# Side-chain edits in a nanobody modelled against a bacterial DUF1330 protein

The target was a bacterial DUF1330 domain-containing protein, or possibly one domain of it, with this sequence: MPKGYIVAMYREVKDPKRLAAYAELAGQAIKEAGAKILVRGGRVKALESAVEERTVILEFPSFDAALEYFEGPSYQKALAALGEGAVVRELRAVEGVD

The starting binder was a 122-residue nanobody (VHH): QVQLQESGGGLVQAGGSLRLSCAASGNIPSDYAMGWYRQAPGKEREFVASINSGGYAKYADSVKGRFTISRDNAKNTVYLQMNSLKPEDTAVYYCAVGFWVRPRQGNAWAYWGQGTQVTVSS

The two are predicted to dock like this:
Amino acid sequence: MPKGYIVAMYREVKDPKRLAAYAELAGQAIKEAGAKILVRGGRVKALESAVEERTVILEFPSFDAALEYFEGPSYQKALAALGEGAVVRELRAVEGVD
Amino acid sequence: QVQLQESGGGLVQAGGSLRLSCAASGNIPSDYAMGWYRQAPGKEREFVASINSGGYAKYADSVKGRFTISRDNAKNTVYLQMNSLKPEDTAVYYCAVGFWVRPRQGNAWAYWGQGTQVTVSS
């Protein structure tokens, strides 16, 4: 079964305190989902038309597991703490090749 | 909730050295960056140095070669070794914890310390 991934590419952080509150709750949701953190907090270099901002990549047992995490109550609590307008980001769930 | 406590400030003569420490209490995720800022009277707070969880550091041009940032993840502590101090380094130094990508902006510093005074006399 191919793995699932969530890719978050930030463009701007407008409210860092709400992002921190979100990150704490999202970390709990990640642990509950059994997700593997592949990228978080490391260096970012813009190579082509990119914005040099926070990038997060999570690995899940399947694409459906990534969707269940996103829609689940623990992650939705994290989104509520983030609130509207705290960040500008692109967030995708994608299926891997395995 | 994170609280930050700076220490190691004081009075030092030009050319001297100081080492600042900042201990973080509470839950610090391993992916948070730590950094130092400073503010002289009548000026805006300015970036000094930051270090990410993997140990990659960035410095303001004005301190490159003189200051070294390091961190001890086991103690949730960031350090700033300040060598070859100049009177223009006089400021209140603040530590910060947050999300780091760019030192000037976009780096999301969620928590700040109360600051420690550094005074460099000639």
């Amino acid at each position: 079964m191919p793995k699932g991934y969530i890719v978050a590419m930030y463009r701007e952080v407008k409210d860092p305190k709400r992002l921190a509150a979100y990150a704490e709750l999202a970390g709990q949701a990640i642990k509950e989902a059994g997700a593997k953190i592949l990228v978080r907090g490391g260096r970012v270099k813009a190579l082509e038309s990119a914005v040099e901002e926070r990038t997060v990549i999570l690995e899940f047992p399947s694409f459906d597991a990534a969707l269940e995490y996103f829609e689940g109550p623990s992650y939705q609590k994290a989104l509520a703490a983030l609130g509207e307008g705290a960040v500008v980001r692109e967030l995708r769930a994608v299926e891997g090749v395995d | 909730q994170v609280q930050l406590q700076e220490s190691g400030g004081g009075l030092v003569q030009a050319g001297g050295s100081l080492r600042l420490s900042c201990a973080a209490s509470g839950n610090i995720p391993s992916d948070y960056a730590m950094g130092w800022y400073r503010q002289a009277p009548g000026k805006e707070r300015e970036f000094v140095a930051s270090i990410n969880s993997g140990g990659y550091a960035k410095y303001a041009d004005s301190v490159k070669g003189r200051f070294t940032i390091s961190r001890d993840n086991a103690k949730n502590t960031v350090y700033l070794q300040m060598n070859s101090l100049k009177p223009e380094d006089t400021a209140v130094y603040y530590c910060a914890v947050g999300f780091w990508v760019r030192p000037r902006q976009g780096n999301a510093w969620a928590y700040w310390g109360q600051g420690t005074q550094v005074t460099v006399s000639s």

The site on the target comprised helical residues (Pro16, Lys17, Leu19, Ala20, Ala23, Glu24), strand residues (Tyr10 to Val13, Ile37, Arg40) and loop residues (Arg43, Val44, Glu52 to Arg54). Numbering runs sequentially along each chain and follows no antibody scheme.

All structures and effects on binding were computed, and none was measured. In each round, a script edited the incumbent, the best binder found up to that point. The first incumbent was the starting nanobody, which could not be placed reliably on the target.

## 1. Tyr56 to Asp

Once Tyr56 to Asp was in the sequence, predicted affinity was lower. The edit exchanged an aromatic ring in CDR2 for a short, acidic side chain. Neither version had a dependable binding mode, so contacts could not explain the decline, and Tyr56 stayed.

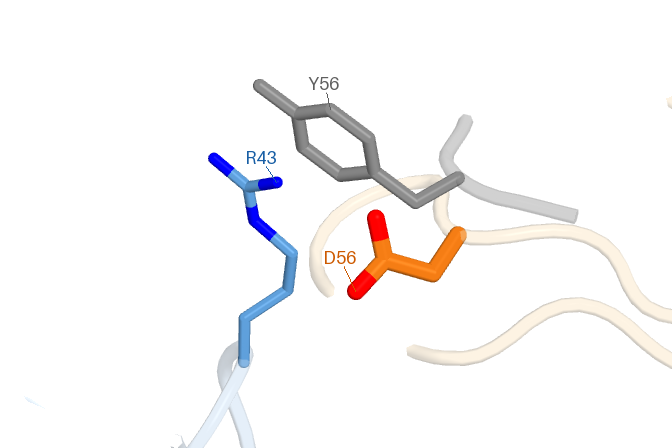
Tyr56 to Asp beside target Arg43, with the old side chain gray, the new one orange and target residues blue, as in all the close-ups. These views use one predicted model apiece and draw its polar contacts as dashes; a bond that most other predictions lack is treated as absent in the text.

## 2. Asn27 to Thr and Phe99 to Thr

Asn27 to Thr and Phe99 to Thr were assessed together, and the binder was predicted to underperform the incumbent. CDR1 lost an amide and CDR3 a large hydrophobic ring. With the placement still uncertain, neither loss could be tied to a contact, and both edits were dropped.

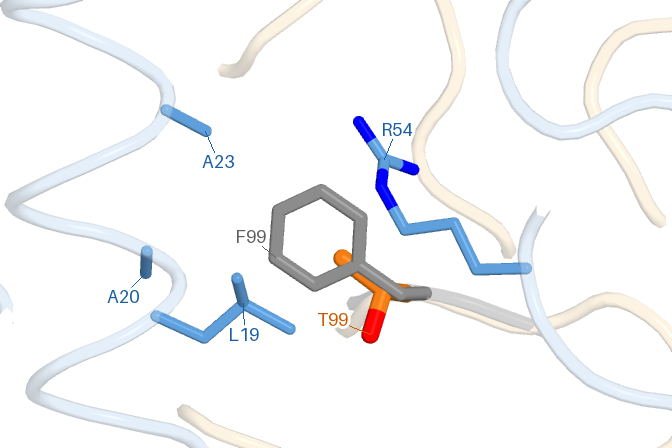
Phe99 to Thr, shown with target Leu19, Ala20, Ala23 and Arg54.

## 3. Asn27 to Phe and Tyr111 to Ile

Relative to the incumbent, Asn27 to Phe with Tyr111 to Ile made the modelled interaction weaker. Adding a ring to CDR1 while removing one from CDR3 again gave no trustworthy complex to interpret. The starting sequence remained the incumbent.

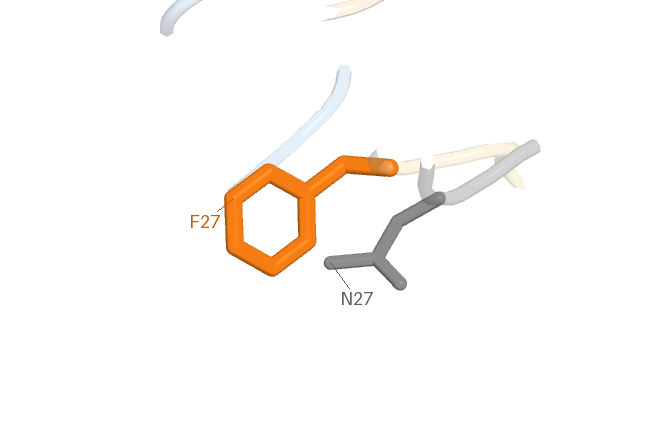
Asn27 to Phe, with the old binder laid onto the new pose and no target residue near enough to draw.

## 4. Pro29 to Asp and Gly54 to Asn

After Pro29 to Asp and Gly54 to Asn, computed binding moved upward. The binder now adopted a credible orientation, with Asp29 in CDR1 forming a salt bridge to target Arg40. The binder's Asn54, in CDR2, only grazed target Gly42. The charge pair may have anchored the complex, although the edits were not tested separately. Both were carried forward.

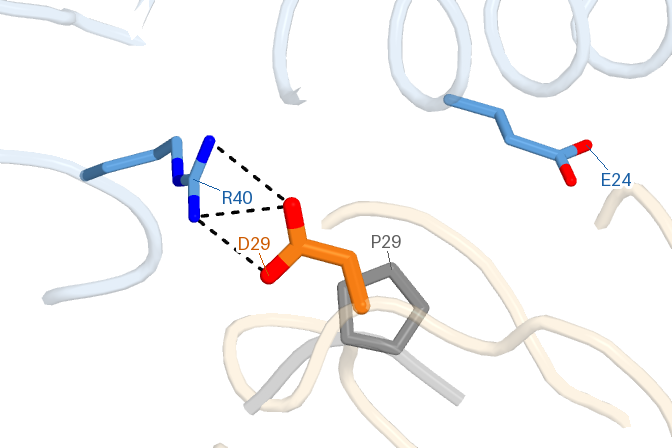
Pro29 to Asp, shown with target Glu24 and Arg40.

## 5. Arg102 to Asn

The binder with Arg102 to Asn was expected to bind far more avidly than the incumbent. Arg102, in CDR3, had rested against target Glu52 and Glu53, forming a salt bridge with the latter. Asn102 still touched Glu53 but hydrogen-bonded to the backbone of target Arg11.

Nearby, binder Trp100 gained contacts with target Glu53 and Arg54, and binder Val101 with target Glu12, while binder Phe99 left target Ala23. The compact amide probably let the loop seat more closely, which would have outweighed the lost salt bridge. The edit was kept.

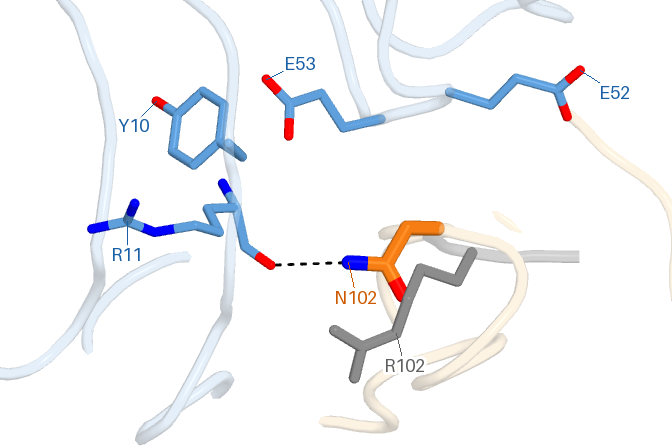
Arg102 to Asn, shown with target Tyr10, Arg11, Glu52 and Glu53.

## 6. Asp31 to Tyr and Ala108 to Val

The predicted outcome of Asp31 to Tyr and Ala108 to Val was improved engagement of the target. In CDR1, Asp31 had made a salt bridge to target Arg40, whereas Tyr31 lay against both Arg40 and Ile37. An aromatic ring is well suited to covering an arginine and a neighbouring aliphatic group.

In CDR3, Val108 met target Val13 and Pro16, as alanine had, but offered more nonpolar surface. Binder Gln105 also reached target Glu12, and binder Ala110 lost target Lys17. Both edits were retained, their individual shares unknown.

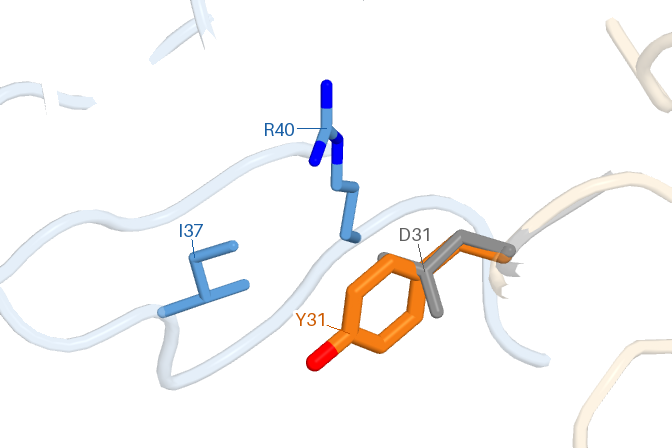
Asp31 to Tyr, shown with target Ile37 and Arg40.

## 7. Tyr31 to Phe and Trp109 to Gly

With Tyr31 to Phe and Trp109 to Gly in place, predicted affinity was much lower. Phe31 kept target Arg40 but lost Ile37, while residue 109 only skimmed target Pro16 in either form. The binder shifted, and its Trp100 lost target Val44, Glu52 and Glu53, despite new contacts for its Phe99 and Val101. Trp109 may have supported the shape of CDR3, though the missing hydroxyl at position 31 could also have mattered. Neither edit was adopted.

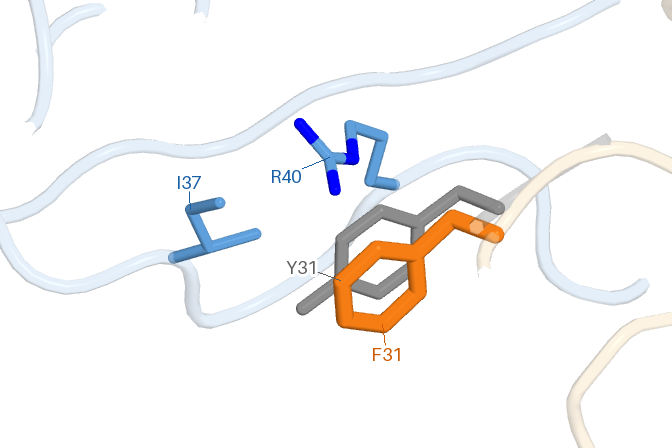
Tyr31 to Phe, shown with target Ile37 and Arg40.

## 8. Ala33 to Asp

When Ala33 to Asp was assessed, the binder was predicted to outperform the incumbent. Neither side chain at this CDR1 position touched the target consistently, but binder Asp29 gained a contact with target Ala23. A small adjustment of the loop was plausible, although no direct contact explained the gain. This variant became the incumbent.

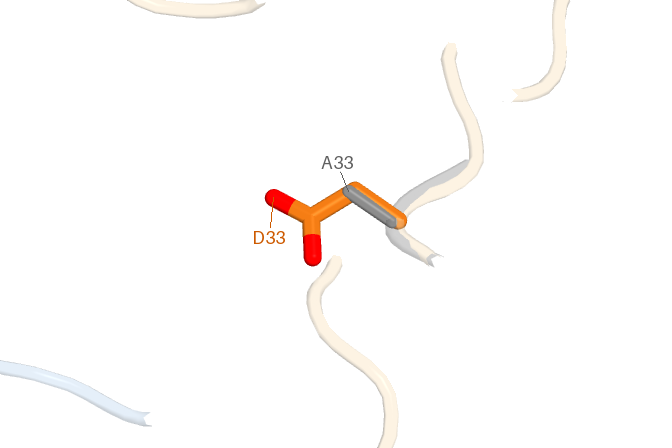
Ala33 to Asp, with no target residue near enough to draw.

## 9. Asp29 to Leu and Asn102 to Ser

Compared with the incumbent, Asp29 to Leu with Asn102 to Ser weakened the modelled interaction. Leu29 kept neither the salt bridge to target Arg40 nor the contact with Ala23. Ser102, perhaps too short to reach the backbone of target Arg11, merely brushed Glu52. Binder Tyr31 also lost target Ile37, although binder Gln105 gained packing against target Val13. Either lost polar link could have contributed, and the pair was discarded.

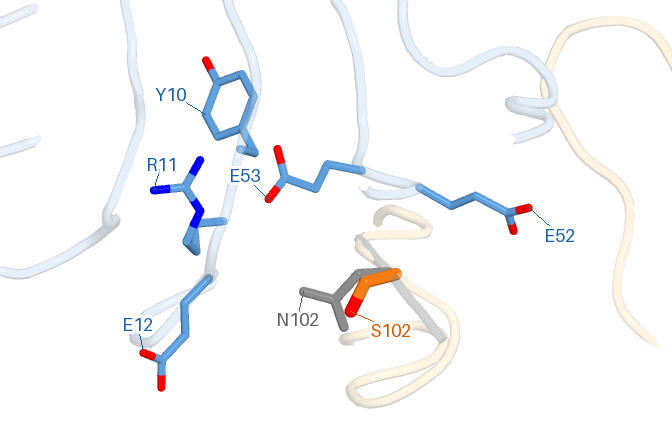
Asn102 to Ser, shown with target Tyr10, Arg11, Glu12, Glu52 and Glu53.

## 10. Asn102 to Val

According to the model, Asn102 to Val moved binding sharply downward. The hydrogen bond to the backbone of target Arg11 disappeared, leaving only a marginal contact with Glu52. Valine is close to asparagine in size, but its side chain is branched and cannot hydrogen-bond. This isolated edit suggested that the amide itself mattered, and Asn102 stayed.

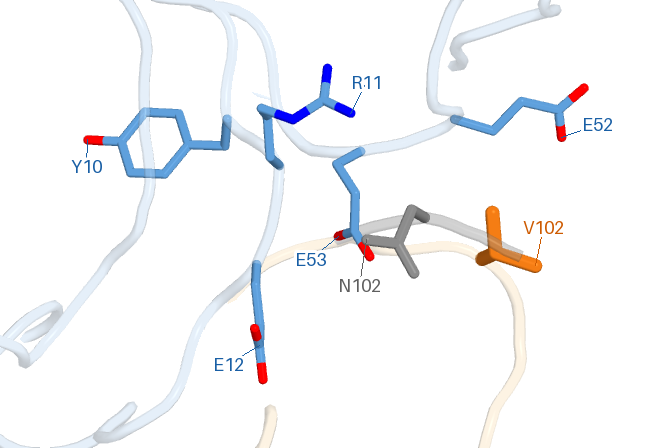
Asn102 to Val, shown with target Tyr10, Arg11, Glu12, Glu52 and Glu53.

## 11. Tyr56 to Phe

The binder with Tyr56 to Phe was expected to bind about as avidly as the incumbent. Both rings lay against target Arg43, which suggested that the aromatic face made this CDR2 contact and the hydroxyl added little. The incumbent kept its tyrosine.

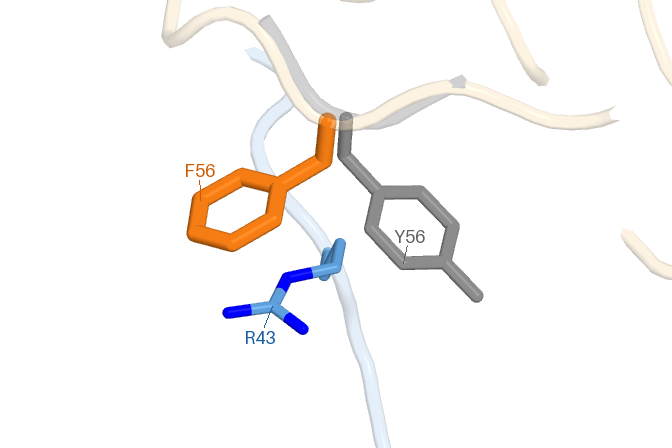
Tyr56 to Phe, shown with target Arg43.

## 12. Tyr31 to Arg and Asn102 to Tyr

For Tyr31 to Arg with Asn102 to Tyr, the computed outcome was a large loss of engagement. The complex could no longer be modelled reliably. A positive charge may have been unwelcome where Tyr31 had covered target Ile37 and Arg40, and a bulky ring may not have fitted where Asn102 had bonded to the target backbone. Both edits were rejected.

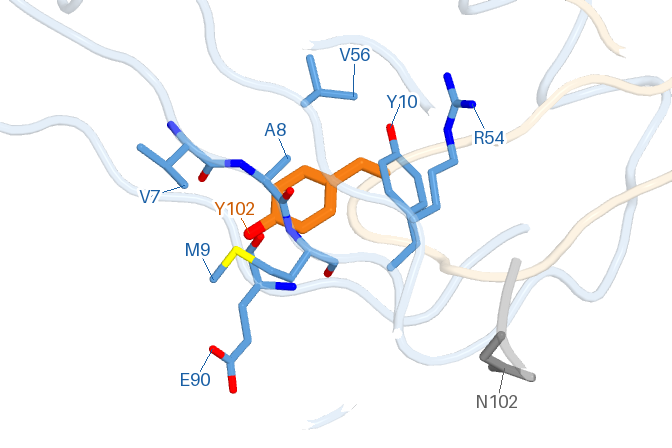
Asn102 to Tyr, with the variant laid onto the earlier design's pose, among target residues including Met9, Tyr10, Arg54 and Glu90.

## 13. Val101 to Arg and Tyr111 to His

Once Val101 to Arg and Tyr111 to His were introduced, predicted affinity fell steeply. No dependable binding mode remained. Val101 had nestled against target Glu12 and Val13, sharing a backbone-to-backbone hydrogen bond with target Arg54, while Tyr111 had covered target Lys17 and Ala20. A long arginine may have disturbed that close approach, or the smaller histidine may have covered the helix poorly. The incumbent stood.

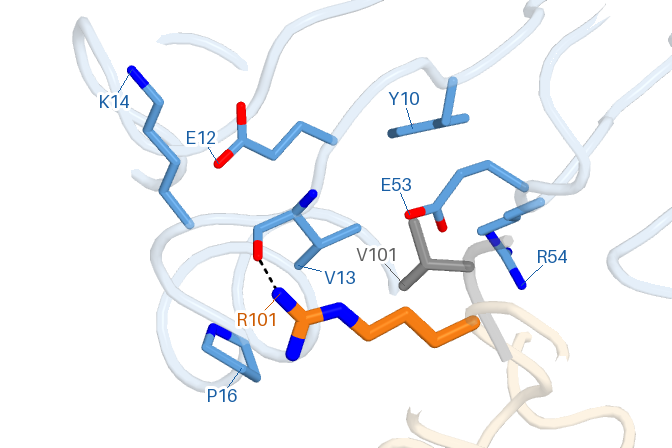
Val101 to Arg, shown with target residues including Glu12, Val13, Glu53 and Arg54.

## 14. Val108 to Phe and Tyr111 to Trp

Assessed with Val108 to Phe and Tyr111 to Trp, the binder was predicted to fall far short of the incumbent. Phe108 kept target Pro16 but lost Val13, and Trp111 gave up target Lys17, only grazing Ala20 and Glu24. Binder Ala110 lost target Pro16, and binder Asp29 lost target Ala23. The extra bulk may have pushed CDR3 off the helix, and neither edit was kept.

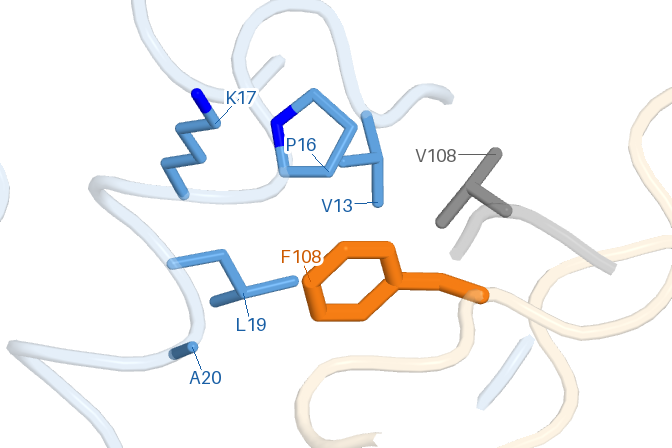
Val108 to Phe, shown with target Val13, Pro16, Lys17, Leu19 and Ala20.

## 15. Asn52 to Gly and Val108 to Ile

Relative to the incumbent, Asn52 to Gly with Val108 to Ile made the predicted interaction much weaker. The binder's Asn52, in CDR2, had lightly touched target Arg43, and glycine made no consistent contact. Ile108, like Phe108, retained target Pro16 but lost Val13, and binder Tyr111 lost target Lys17. Position 108 appeared to have little room beyond valine, although glycine might also have loosened CDR2. Both edits were set aside.

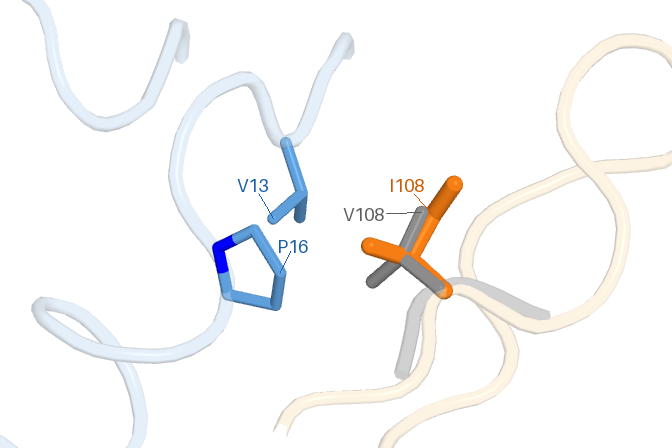
Val108 to Ile, shown with target Val13 and Pro16.

## 16. Asp29 to Tyr and Ala110 to His

In the model, binding after Asp29 to Tyr and Ala110 to His dropped markedly. Tyr29, like Leu29, lost the salt bridge to target Arg40 and the contact with Ala23. His110 extended alanine's contact with target Pro16 to Leu19 and Ala20, and binder Phe99 regained target Ala23, but binder Tyr111 lost target Lys17. The added contacts either did not help or could not offset the losses, and the incumbent was unchanged.

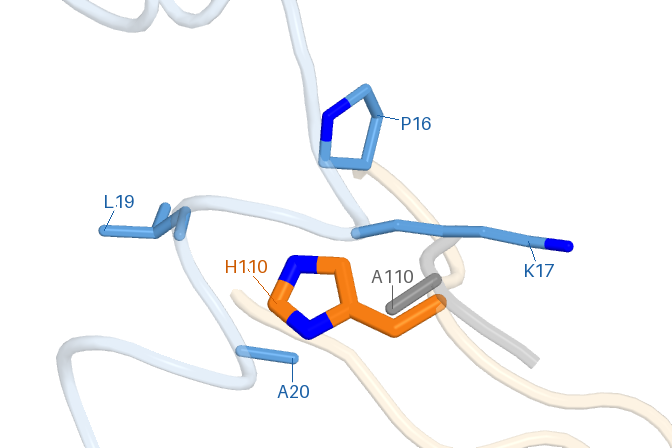
Ala110 to His, shown with target Pro16, Lys17, Leu19 and Ala20.

## 17. Asn27 to Gly and Asn102 to Leu

The binder with Asn27 to Gly and Asn102 to Leu was expected to bind much less avidly than the incumbent. Gly27 retained only a trace of asparagine's contact with target Glu24. Leu102 lost the hydrogen bond to target Arg11 and found no stable partner. Binder Trp100 also left target Val44 and Glu52, and binder Asp29 left target Ala23. This agreed with the Val102 result, though Gly27 may have contributed, and the pair was dropped.

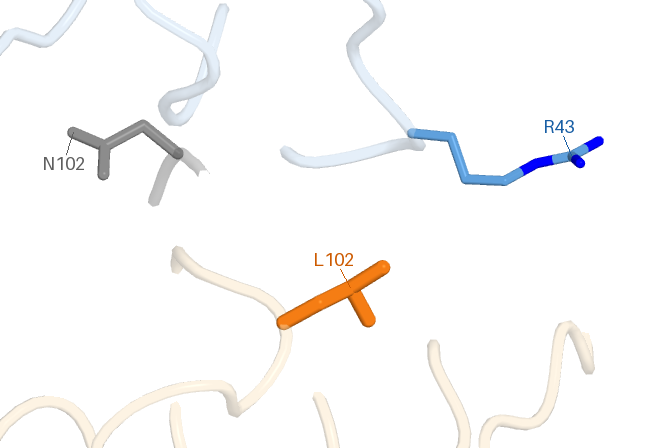
Asn102 to Leu, with the old binder laid onto the new pose and target Arg43 drawn.

## 18. Phe99 to Leu and Ala110 to Gly

The predicted outcome of Phe99 to Leu and Ala110 to Gly was a severe loss of engagement. Leu99 kept target Leu19 and Arg54 but lost Ala20, while Gly110 only skimmed target Pro16 and Lys17. Binder Tyr111, Asp29 and Tyr31 lost target Ala20, Ala23 and Ile37, respectively. Trimming both side chains probably left the helix poorly covered, and neither edit was carried forward.

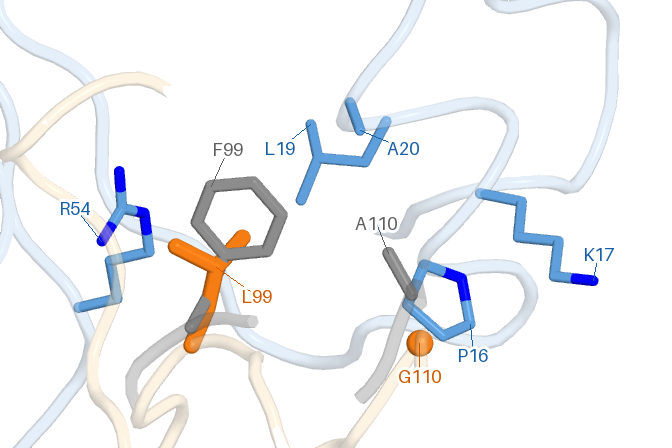
Phe99 to Leu and Ala110 to Gly, shown with target Pro16, Lys17, Leu19, Ala20 and Arg54.

## The resulting design

The best design overall was the incumbent from round 8: QVQLQESGGGLVQAGGSLRLSCAASGNIDSYYDMGWYRQAPGKEREFVASINSNGYAKYADSVKGRFTISRDNAKNTVYLQMNSLKPEDTAVYYCAVGFWVNPRQGNVWAYWGQGTQVTVSS

It carried Pro29 to Asp, Asp31 to Tyr, Ala33 to Asp, Gly54 to Asn, Arg102 to Asn and Ala108 to Val. Its interface was modelled with confidence, and its predicted binding was far better than that of the starting nanobody.

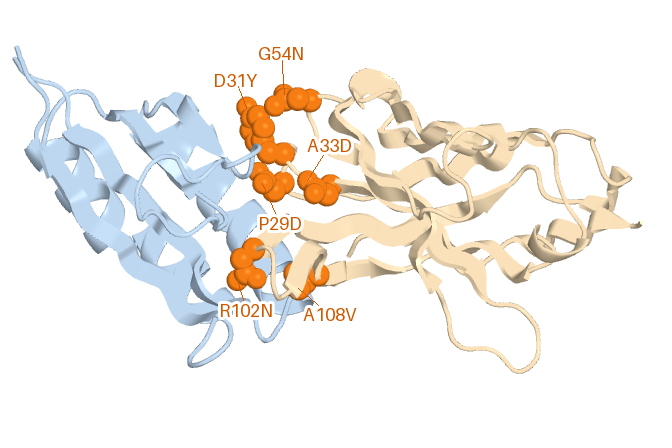
The whole final complex, with the target pale blue, the binder pale orange and the side chains that differ from the start as orange spheres.

## What the target wants from a binder

The predictions favored an interface carried mainly by CDR3. The clearest preference was for asparagine at binder position 102, hydrogen-bonded to the backbone of target Arg11. Beside it, binder Trp100 covered target Val44 and Glu52 to Arg54, while binder Val101 and Gln105 met target Glu12 and Val13. Along the target helix, the favored binder had aromatic rings at 99 and 111 and small nonpolar side chains at 108 and 110, namely valine and alanine.

In CDR1, the predictions favored aspartate at 29 and tyrosine at 31, both engaging target Arg40, with Asn27 against target Glu24 and an aspartate at 33 that seemed to act indirectly. In CDR2, either tyrosine or phenylalanine at 56 served against target Arg43.

The predictions argued against arginine or nonpolar side chains at binder position 102. More tentatively, because these edits came in pairs, they disfavored losing the charge at 29, arginine at 31 or 101, anything larger than valine at 108, replacing Phe99 or Tyr111, and introducing glycine into the loops.